Mutating a minibinder against a Lachnospiraceae aspartate kinase

The binder covers a surface of aspartate kinase where helices lie beside strands and their connecting loops. Much of this patch is hydrophobic, with polar side chains and exposed backbone groups around it. The target comes from Lachnospiraceae, and the sequence used may be a single domain of the enzyme. The 63-residue minibinder meets it mainly through its first and third helices.

Target sequence: MTGVAADKNTARISVIGVEDKPGIAFRIFDTLAGNNINVDIILQSVGREGTKDISFTVASDDLENAIRILEENKKRLTIQDITWNEKVAKLSIVGAGMMSNPGVAAKMFDSLYNSRVNINMISTSEIRITVLVAEDDIEQAMIAVHDGFALAD

Starting binder sequence: SPSEKKYELAYQYIEIFLLRHLMNKESAIKELKDLIKEIDDPDMQFLKDNAENLIEELEREPQ

Predicted complex (target, then binder):
């Protein structure tokens, strides 16, 4: 069985131009964790010029503090710039058996396309697919995906 | 309005991710590299990043 979940209490942060070396992402997230800020949905740009960008999400209530902490540690963490978007939401499908049924993923993306909901990030595991959408689109996206699965099965 | 290609490539990435341990490792990496070649729009950069990250993960795995 596949569940559909939405989380509107999220924001995206990107740290730009960090040194592309092993362990830099861990140092950034460890610094945030040391200040009681948990991150989710991590995506790294694989760098070609000795730097990379790292994007991740935090709870909306943590956004201001996360930015402050990253700014305070900008040199130590080799961050050149920090950008963020607080008008995002997470939409997830969760369910055992996704590994054996790629059609679940196809239905999710077909439903999002047919409803014209844009997606901005993807994170996945063996049991969960999460996309980032505009906050204003989250209800439309949730309905589209939920109805897509209900009608297909 | 985002193109249908974005969603098609997103599905392809997820399919490779979910089936990677049932695929020949070299074939999975080739499909990810082919997916990357189709990405030339900044709006789809996150998919290129996903694919490159998975390639690195697969290359680190023992045979």
């Amino acid at each position: 069985m596949t569940g559909v979940a939405a989380d509107k209490n999220t924001a995206r942060i990107s740290v730009i131009g960090v040194e592309d070396k092993p362990g830099i992402a861990f140092r950034i997230f460890d610094t945030l964790a040391g200040n009681n800020i948990n991150v989710d949905i991590i995506l790294q740009s694989v760098g070609r010029e000795g730097t990379k960008d790292i994007s991740f999400t935090v709870a909306s209530d943590d956004l201001e503090n996360a930015i402050r902490i990253l700014e305070e540690n900008k040199k130590r963490l080799t961050i050149q710039d920090i950008t963020w978007n607080e008008k995002v939401a997470k939409l997830s499908i969760v369910g055992a058996g996704m590994m054996s049924n790629p059609g679940v993923a196809a239905k999710m993306f077909d439903s999002l396309y047919n409803s014209r909901v844009n997606i901005n990030m993807i994170s996945t595991s063996e049991i969960r697919i999460t996309v980032l959408v505009a906050e204003d689109d989250i209800e439309q996206a949730m309905i589209a995906v939920h109805d897509g699965f209900a009608l297909a099965d | 309005s985002p193109s249908e290609k974005k969603y098609e490539l997103a599905y392809q990435y997820i399919e490779i991710f979910l089936l990677r341990h049932l695929m020949n490792k070299e074939s999975a990496i080739k499909e990810l590299k082919d997916l990357i070649k189709e990405i030339d729009d900044p709006d789809m950069q996150f998919l290129k990043d996903n694919a490159e990250n998975l390639i690195e993960e697969l290359e680190r795995e023992p045979q």

Every structure and outcome here comes from computer prediction, with no laboratory measurement behind it. Each mutant is built on the running best, initially the starting design, and compared with it. Its mutations carry forward only if it becomes the new running best. Mutations are always in the binder, and target residues are identified as such.

The first mutant changes Pro2 to Asn and Tyr7 to Ile, and is predicted to destabilize the complex severely. In the starting design, Pro2 rests on target Asn118, while Tyr7 lies against target Leu112 and Tyr113 and hydrogen bonds to the backbone of target Val117. The mutant cannot be placed reliably. Isoleucine has neither a ring nor a hydroxyl, a plausible cause, although Asn2 may contribute.

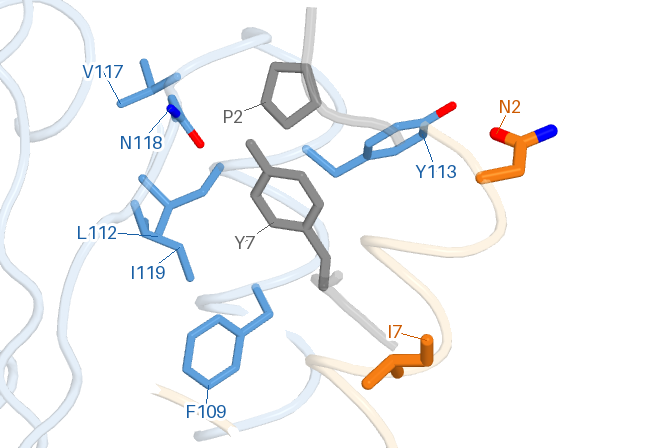
Tyr7 to Ile and Pro2 to Asn, overlaid on the earlier pose near target Leu112, Tyr113, Val117 and Asn118, with old side chains gray, new ones orange and target residues blue. Here and below, any dashes link polar atoms that lie close in one sampled model; the discussion ignores those that don't recur across predictions.

Changing Ser1 to Thr and Tyr7 to His is predicted to destabilize the complex greatly. Again no dependable binding arrangement emerges. Ser1 has no lasting target contact, so suspicion falls on position 7. Histidine is aromatic, but shorter and more polar than tyrosine, and probably cannot both cover the hydrophobic patch and reach the target backbone.

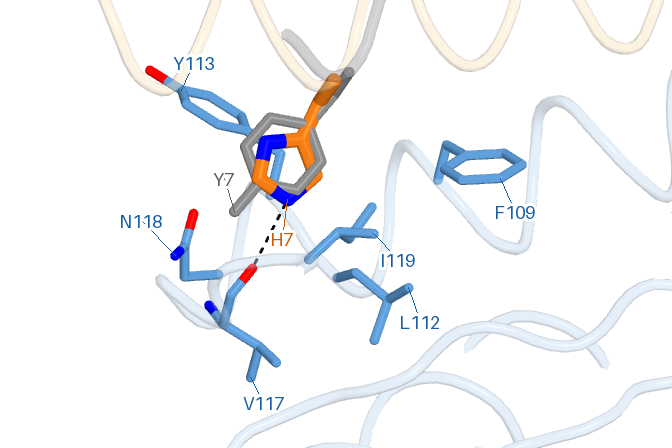
Tyr7 to His beside target Leu112, Tyr113 and Val117.

With Tyr11 to Arg and Tyr13 to Phe, predicted stability is essentially unchanged, and the starting design stays. Arg11 lies on target Ala105 and Ala106 as the tyrosine does, presumably using the hydrocarbon part of its side chain. Residue 13 only grazes target Thr124, with or without its hydroxyl. Neither tyrosine seems to offer anything unique.

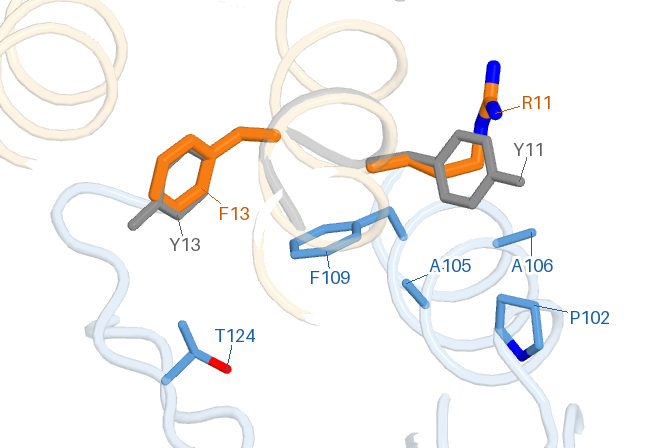
Tyr11 to Arg and Tyr13 to Phe near target Ala105, Ala106 and Thr124.

The mutant with Phe46 to His and Lys48 to Glu is predicted to destabilize the complex sharply. Phe46, on the third helix, covers target Ile119, Asn120, Met121 and Ile122, whereas Lys48 makes no persistent contact. The mutant's position on the target is uncertain. A polar ring probably suits this largely hydrophobic stretch poorly, though the charge reversal could also matter.

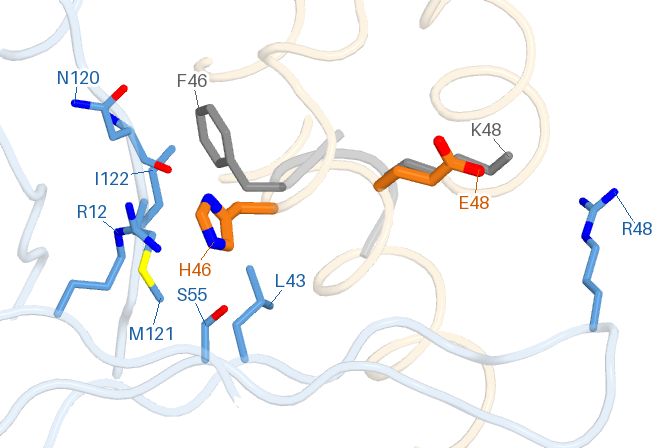
Phe46 to His and Lys48 to Glu, overlaid on the earlier pose near target Asn120, Met121 and Ile122.

Together, Glu4 to Lys and Tyr11 to Ala are predicted to stabilize the complex, and this mutant becomes the running best. Lys4 leans on target Tyr113 as the glutamate does. Ala11 keeps target Ala105 but gives up target Ala106. Elsewhere, Lys6 gains packing on target Ile119, and Glu15 on target Pro102. A smaller residue 11 may let the first helix settle more snugly, but the two mutations share the credit.

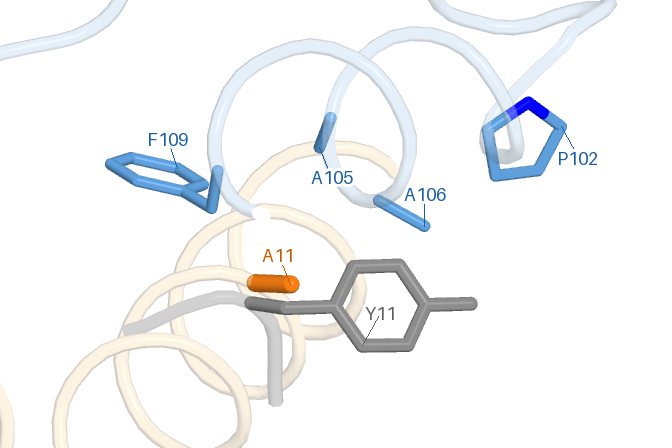
Tyr11 to Ala facing target Pro102, Ala105, Ala106 and Phe109.

Pairing Lys4 to Arg with Asn53 to Ser is predicted to destabilize the complex. Arg4 stays on target Tyr113 and adds a salt bridge to target Asp110. Ser53, however, loses asparagine's hydrogen bond to the backbone of target Gln44 and merely brushes that strand. Serine is probably too short, and the new salt bridge does not appear to compensate.

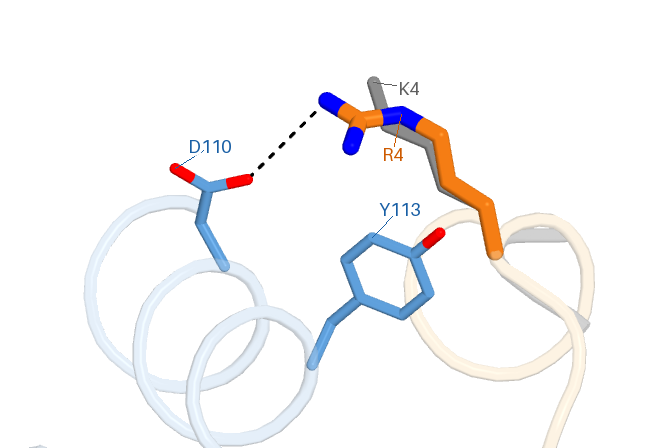
Lys4 to Arg with target Asp110 and Tyr113.

For Ala10 to Val with Ala11 to Gly, the prediction is a destabilized complex. Val10 keeps target Phe109 and also reaches target Ile122, while Gly11 loses target Ala105 and hardly meets target Phe109. Asn50 trades its hydrogen bond to the backbone of target Ile122 for simple packing. The extra bulk may shift the interface, and both new residues favor a helix less than alanine does.

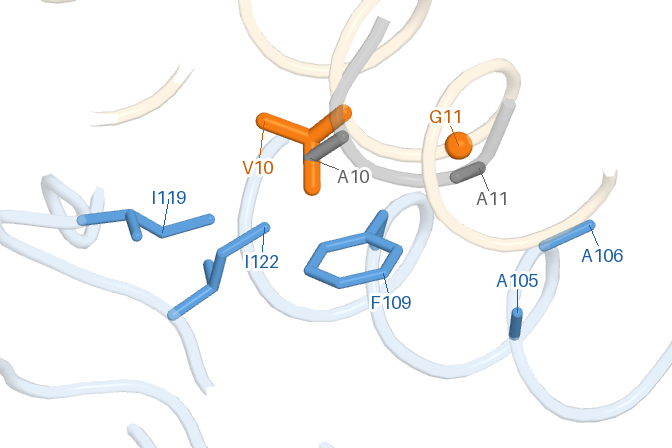
Ala10 to Val and Ala11 to Gly near target Ala105, Phe109 and Ile122.

Mutating Tyr7 to Met and Ala10 to Trp is predicted to destabilize the complex drastically. In the running best, Tyr7 touches target Phe109, Leu112, Tyr113 and Ile119 besides making its hydrogen bond, and Ala10 sits against target Phe109. No convincing placement is found for the mutant. Methionine cannot replace the hydroxyl, and tryptophan probably overfills the space alanine occupies. Either could be enough.

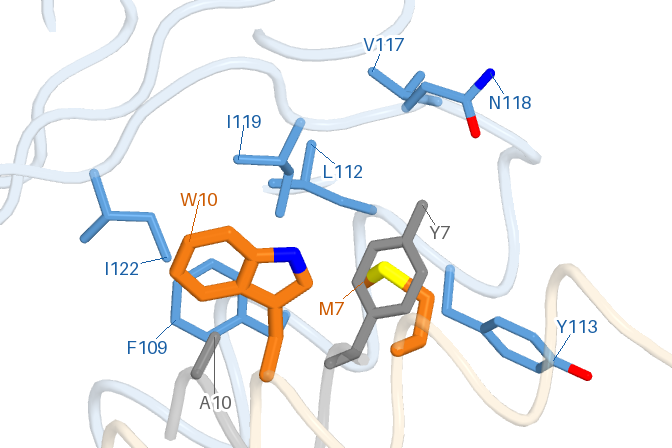
Tyr7 to Met and Ala10 to Trp among target Phe109, Leu112, Tyr113 and Ile119.

The combination of Ile14 to Asn and Phe46 to Asn is predicted to destabilize the complex severely. Ile14 nestles among target Ala105, Phe109, Ile122, Thr124 and Ile129, and Phe46 covers target Ile119 through Ile122. With both replaced, the binder has no well-defined position. Burying amides here would likely cost them their hydrogen bonds to water while removing hydrophobic packing from both helices.

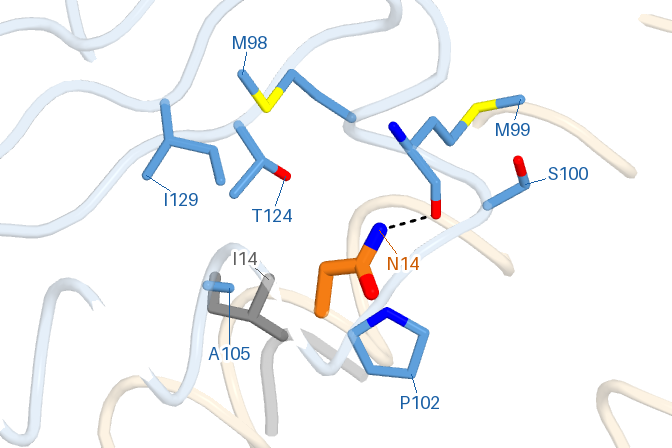
Ile14 to Asn near target Ala105, Thr124 and Ile129.

Changing Pro2 to Val and Asn24 to Ser is predicted to stabilize the complex, giving a new running best. Val2 packs against target Arg116, where proline rests on target Asn118. Ala11 gains target Phe109, while Lys6 loses its packing on target Ile119. Loop residue 24 has no regular target contact in either form. Valine may fit the interface edge better, although an indirect effect of Ser24 is possible.

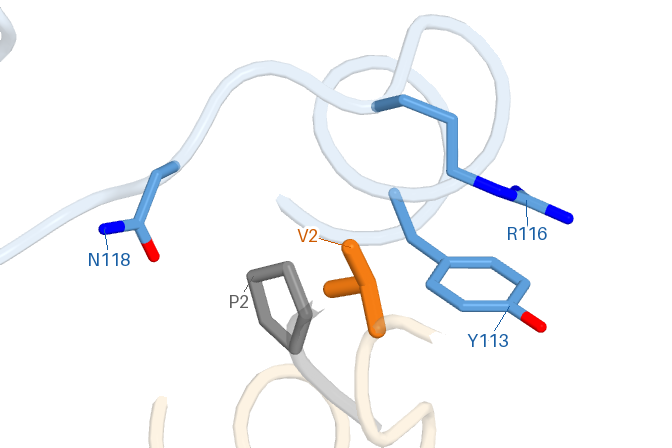
Pro2 to Val beside target Tyr113, Arg116 and Asn118.

The mutant with Ile14 to Val and Gln63 to Asn is predicted to stabilize the complex, and takes over as the running best. Val14, one carbon smaller, retains target Ala105, Phe109, Thr124 and Ile129. Lys6 regains target Ile119, while Tyr13 and Leu47 ease away from target Ile122. Residue 63 makes no sustained contact. The pocket may prefer a slightly smaller hydrophobic group, but the contacts do not clearly explain the gain.

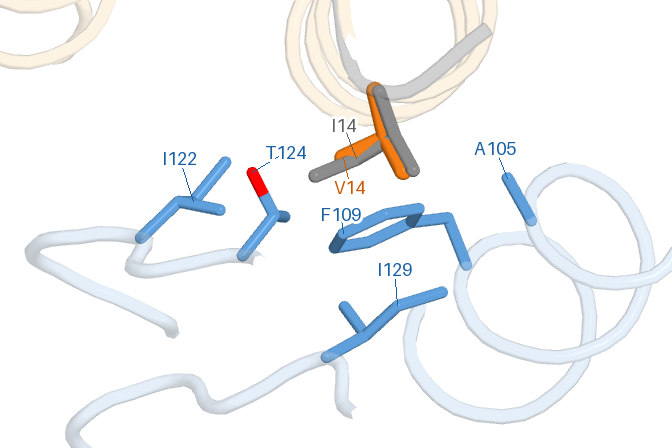
Ile14 to Val among target Ala105, Phe109, Thr124 and Ile129.

Introducing Val2 to Arg and Lys6 to Thr is predicted to destabilize the complex. In the running best, Val2 touches target Arg116 and Asn118. Lys6 hydrogen bonds to target Asn118 and to the backbone of target Ile119, and also packs on the latter. Thr6 keeps none of this, probably for lack of reach. Arg2 leaves target Arg116 and takes over the backbone hydrogen bond, apparently an incomplete substitute.

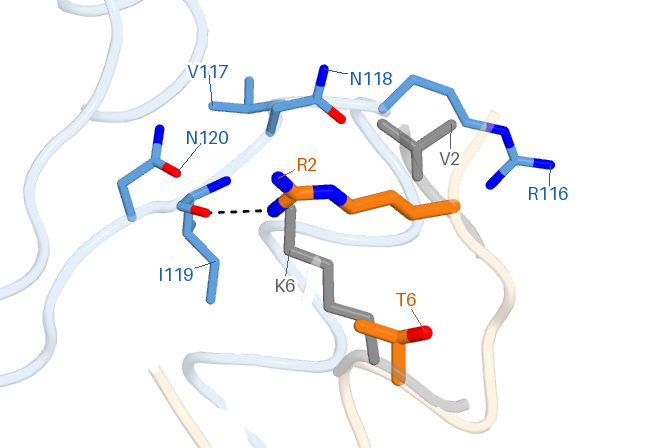
Val2 to Arg and Lys6 to Thr near target Arg116, Asn118 and Ile119.

Val2 to Glu, combined with Ala11 to Ile, is predicted to destabilize the complex. Glu2 loses both of valine's contacts and forms no salt bridge, despite the nearby target Arg116. Ile11 keeps target Phe109 and adds target Ala106. The loss at position 2, crowding at position 11 or both could be responsible, so touching more residues is no guarantee of a better fit.

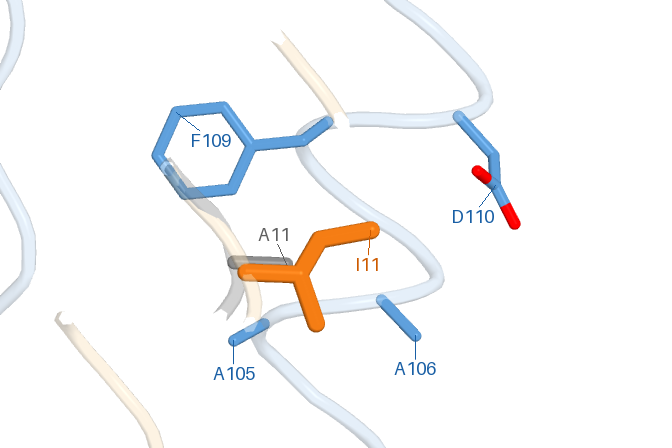
Ala11 to Ile facing target Ala105, Ala106 and Phe109.

When Lys6 changes to Phe and Asp49 to Met, the mutations are predicted to destabilize the complex. Phe6 still lies on target Ile119 but cannot make lysine's hydrogen bonds. Met49 spreads over target Leu43, Gln44 and Ser45, giving up aspartate's hydrogen bond to that serine. Val2 also loses its contacts. Hydrophobic packing seems a poor exchange for these polar links.

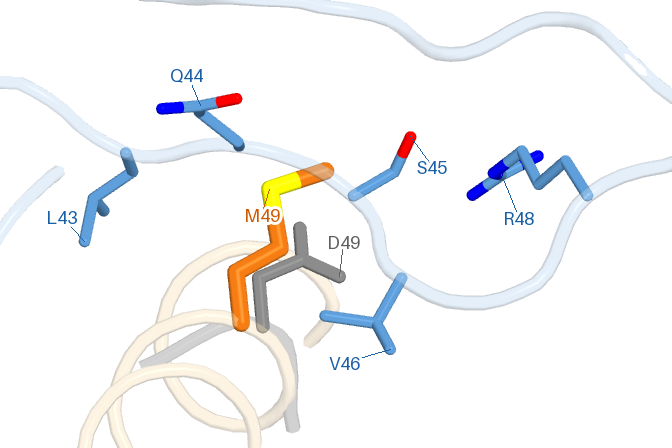
Asp49 to Met along target Leu43, Gln44 and Ser45.

With Lys4 to Glu and Ala11 to Pro, the mutant is predicted to destabilize the complex greatly. Lys4 and Ala11 rest on target Tyr113 and Phe109 respectively, but the mutant has no trustworthy placement. The starting design accommodates Glu4, so proline is the likelier cause. It lacks the backbone hydrogen a helix needs and could distort the segment carrying Tyr7 and Val14.

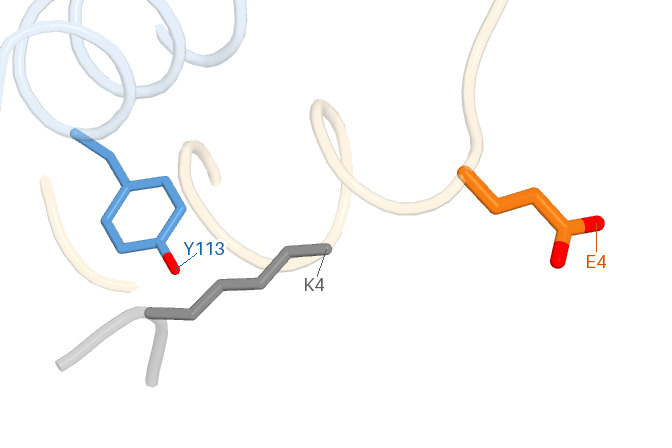
Lys4 to Glu, overlaid on the earlier pose beside target Tyr113.

Mutating Leu47 to Pro and Asn50 to Asp is predicted to destabilize the complex sharply. Leu47 only skims target Ile122, and Pro47 loses even that. Asn50 packs on target Leu43 and hydrogen bonds to the backbone of target Ile122, whereas Asp50 scarcely reaches either. Aspartate's side chain cannot normally donate a hydrogen bond, and proline may disrupt the third helix right beside Phe46.

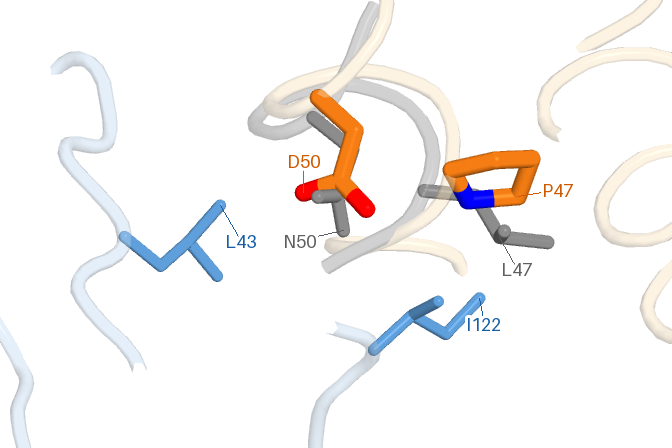
Leu47 to Pro and Asn50 to Asp near target Leu43 and Ile122.

The pair Val2 to His and Glu15 to Ser is predicted to destabilize the complex. His2 packs on target Arg116 and hydrogen bonds to its backbone, but loses target Asn118. Residue 15 is marginal either way, with glutamate grazing target Ala105 and Ala106, and serine grazing target Pro102 and Ala105. These contacts leave the decline largely unexplained.

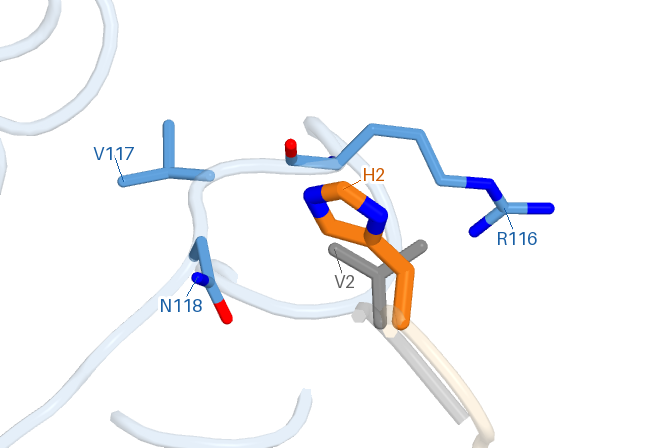
Val2 to His beside target Arg116, Val117 and Asn118.

Changing Lys6 to Ala and Glu61 to Met is predicted to destabilize the complex. Ala6 loses all of lysine's links to target Asn118 and Ile119, and Val2 disengages too. Residue 61 has no stable contact before or after. As with threonine and phenylalanine, the result suggests that position 6 needs both length and a hydrogen bond donor.

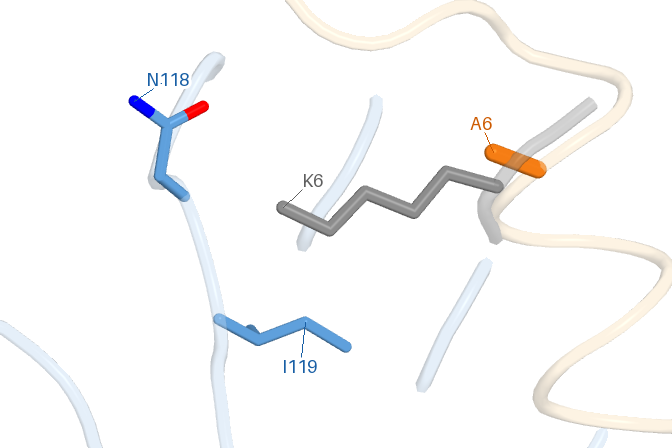
Lys6 to Ala near target Asn118 and Ile119.

For Ala11 to Tyr with Glu59 to Lys, the mutant is predicted to destabilize the complex. The restored tyrosine lies on target Ala105 and Ala106 in place of target Phe109, and Leu18 loses target Met98. Residue 59 makes no lasting contact in either form. This supports the idea that bulk at position 11 keeps the helix from seating well, though Lys59 may play a part.

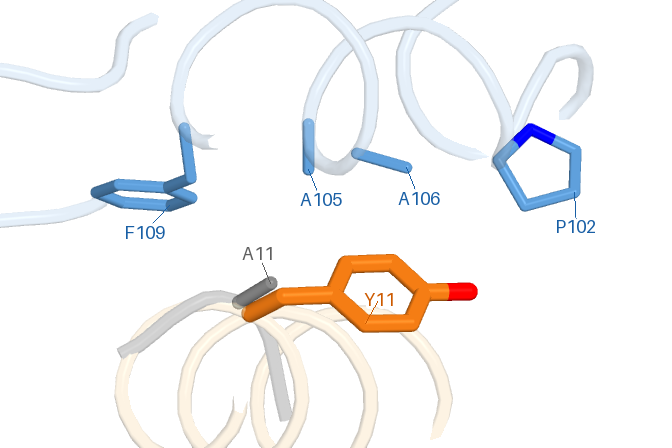
Ala11 to Tyr facing target Ala105, Ala106 and Phe109.

The best design overall carries Pro2 to Val, Glu4 to Lys, Tyr11 to Ala, Ile14 to Val, Asn24 to Ser and Gln63 to Asn. Together these are predicted to stabilize the complex greatly relative to the start, and the interface is modelled with confidence.

Final binder sequence: SVSKKKYELAAQYVEIFLLRHLMSKESAIKELKDLIKEIDDPDMQFLKDNAENLIEELEREPN

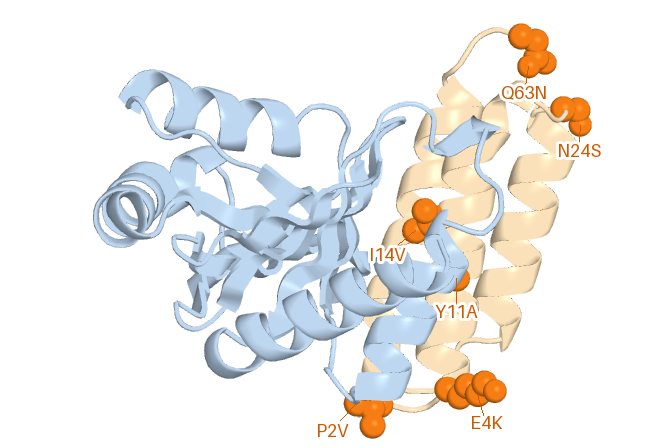
The whole final complex, with the target pale blue, the binder pale orange and side chains that differ from the start as orange spheres.

Because mutations come in pairs, preferences at single positions remain inferences. The predictions favor a hydrophobic core made of Tyr7, with its ring on target Leu112 and Tyr113 and a hydrogen bond to the backbone of target Val117, Phe46 across target Ile119 through Ile122, and a compact valine at position 14. They also favor alanine at positions 10 and 11, facing target Phe109.

Around that core, they favor polar side chains with the right reach: Lys6 for target Asn118 and Ile119, Asp49 for target Ser45, and Asn50 and Asn53 for the backbones of target Ile122 and Gln44. Val2 and Lys4 suit the edge, on weaker evidence. Phe17 on target Thr124 and Ser125, Leu18 on target Met98, and Arg20's salt bridge to target Glu126 persist but are untested. The predictions disfavor replacing Tyr7, making position 14 or 46 polar, adding bulk at 10 or 11, removing the hydrogen bonding side chains, and putting proline inside either contacting helix.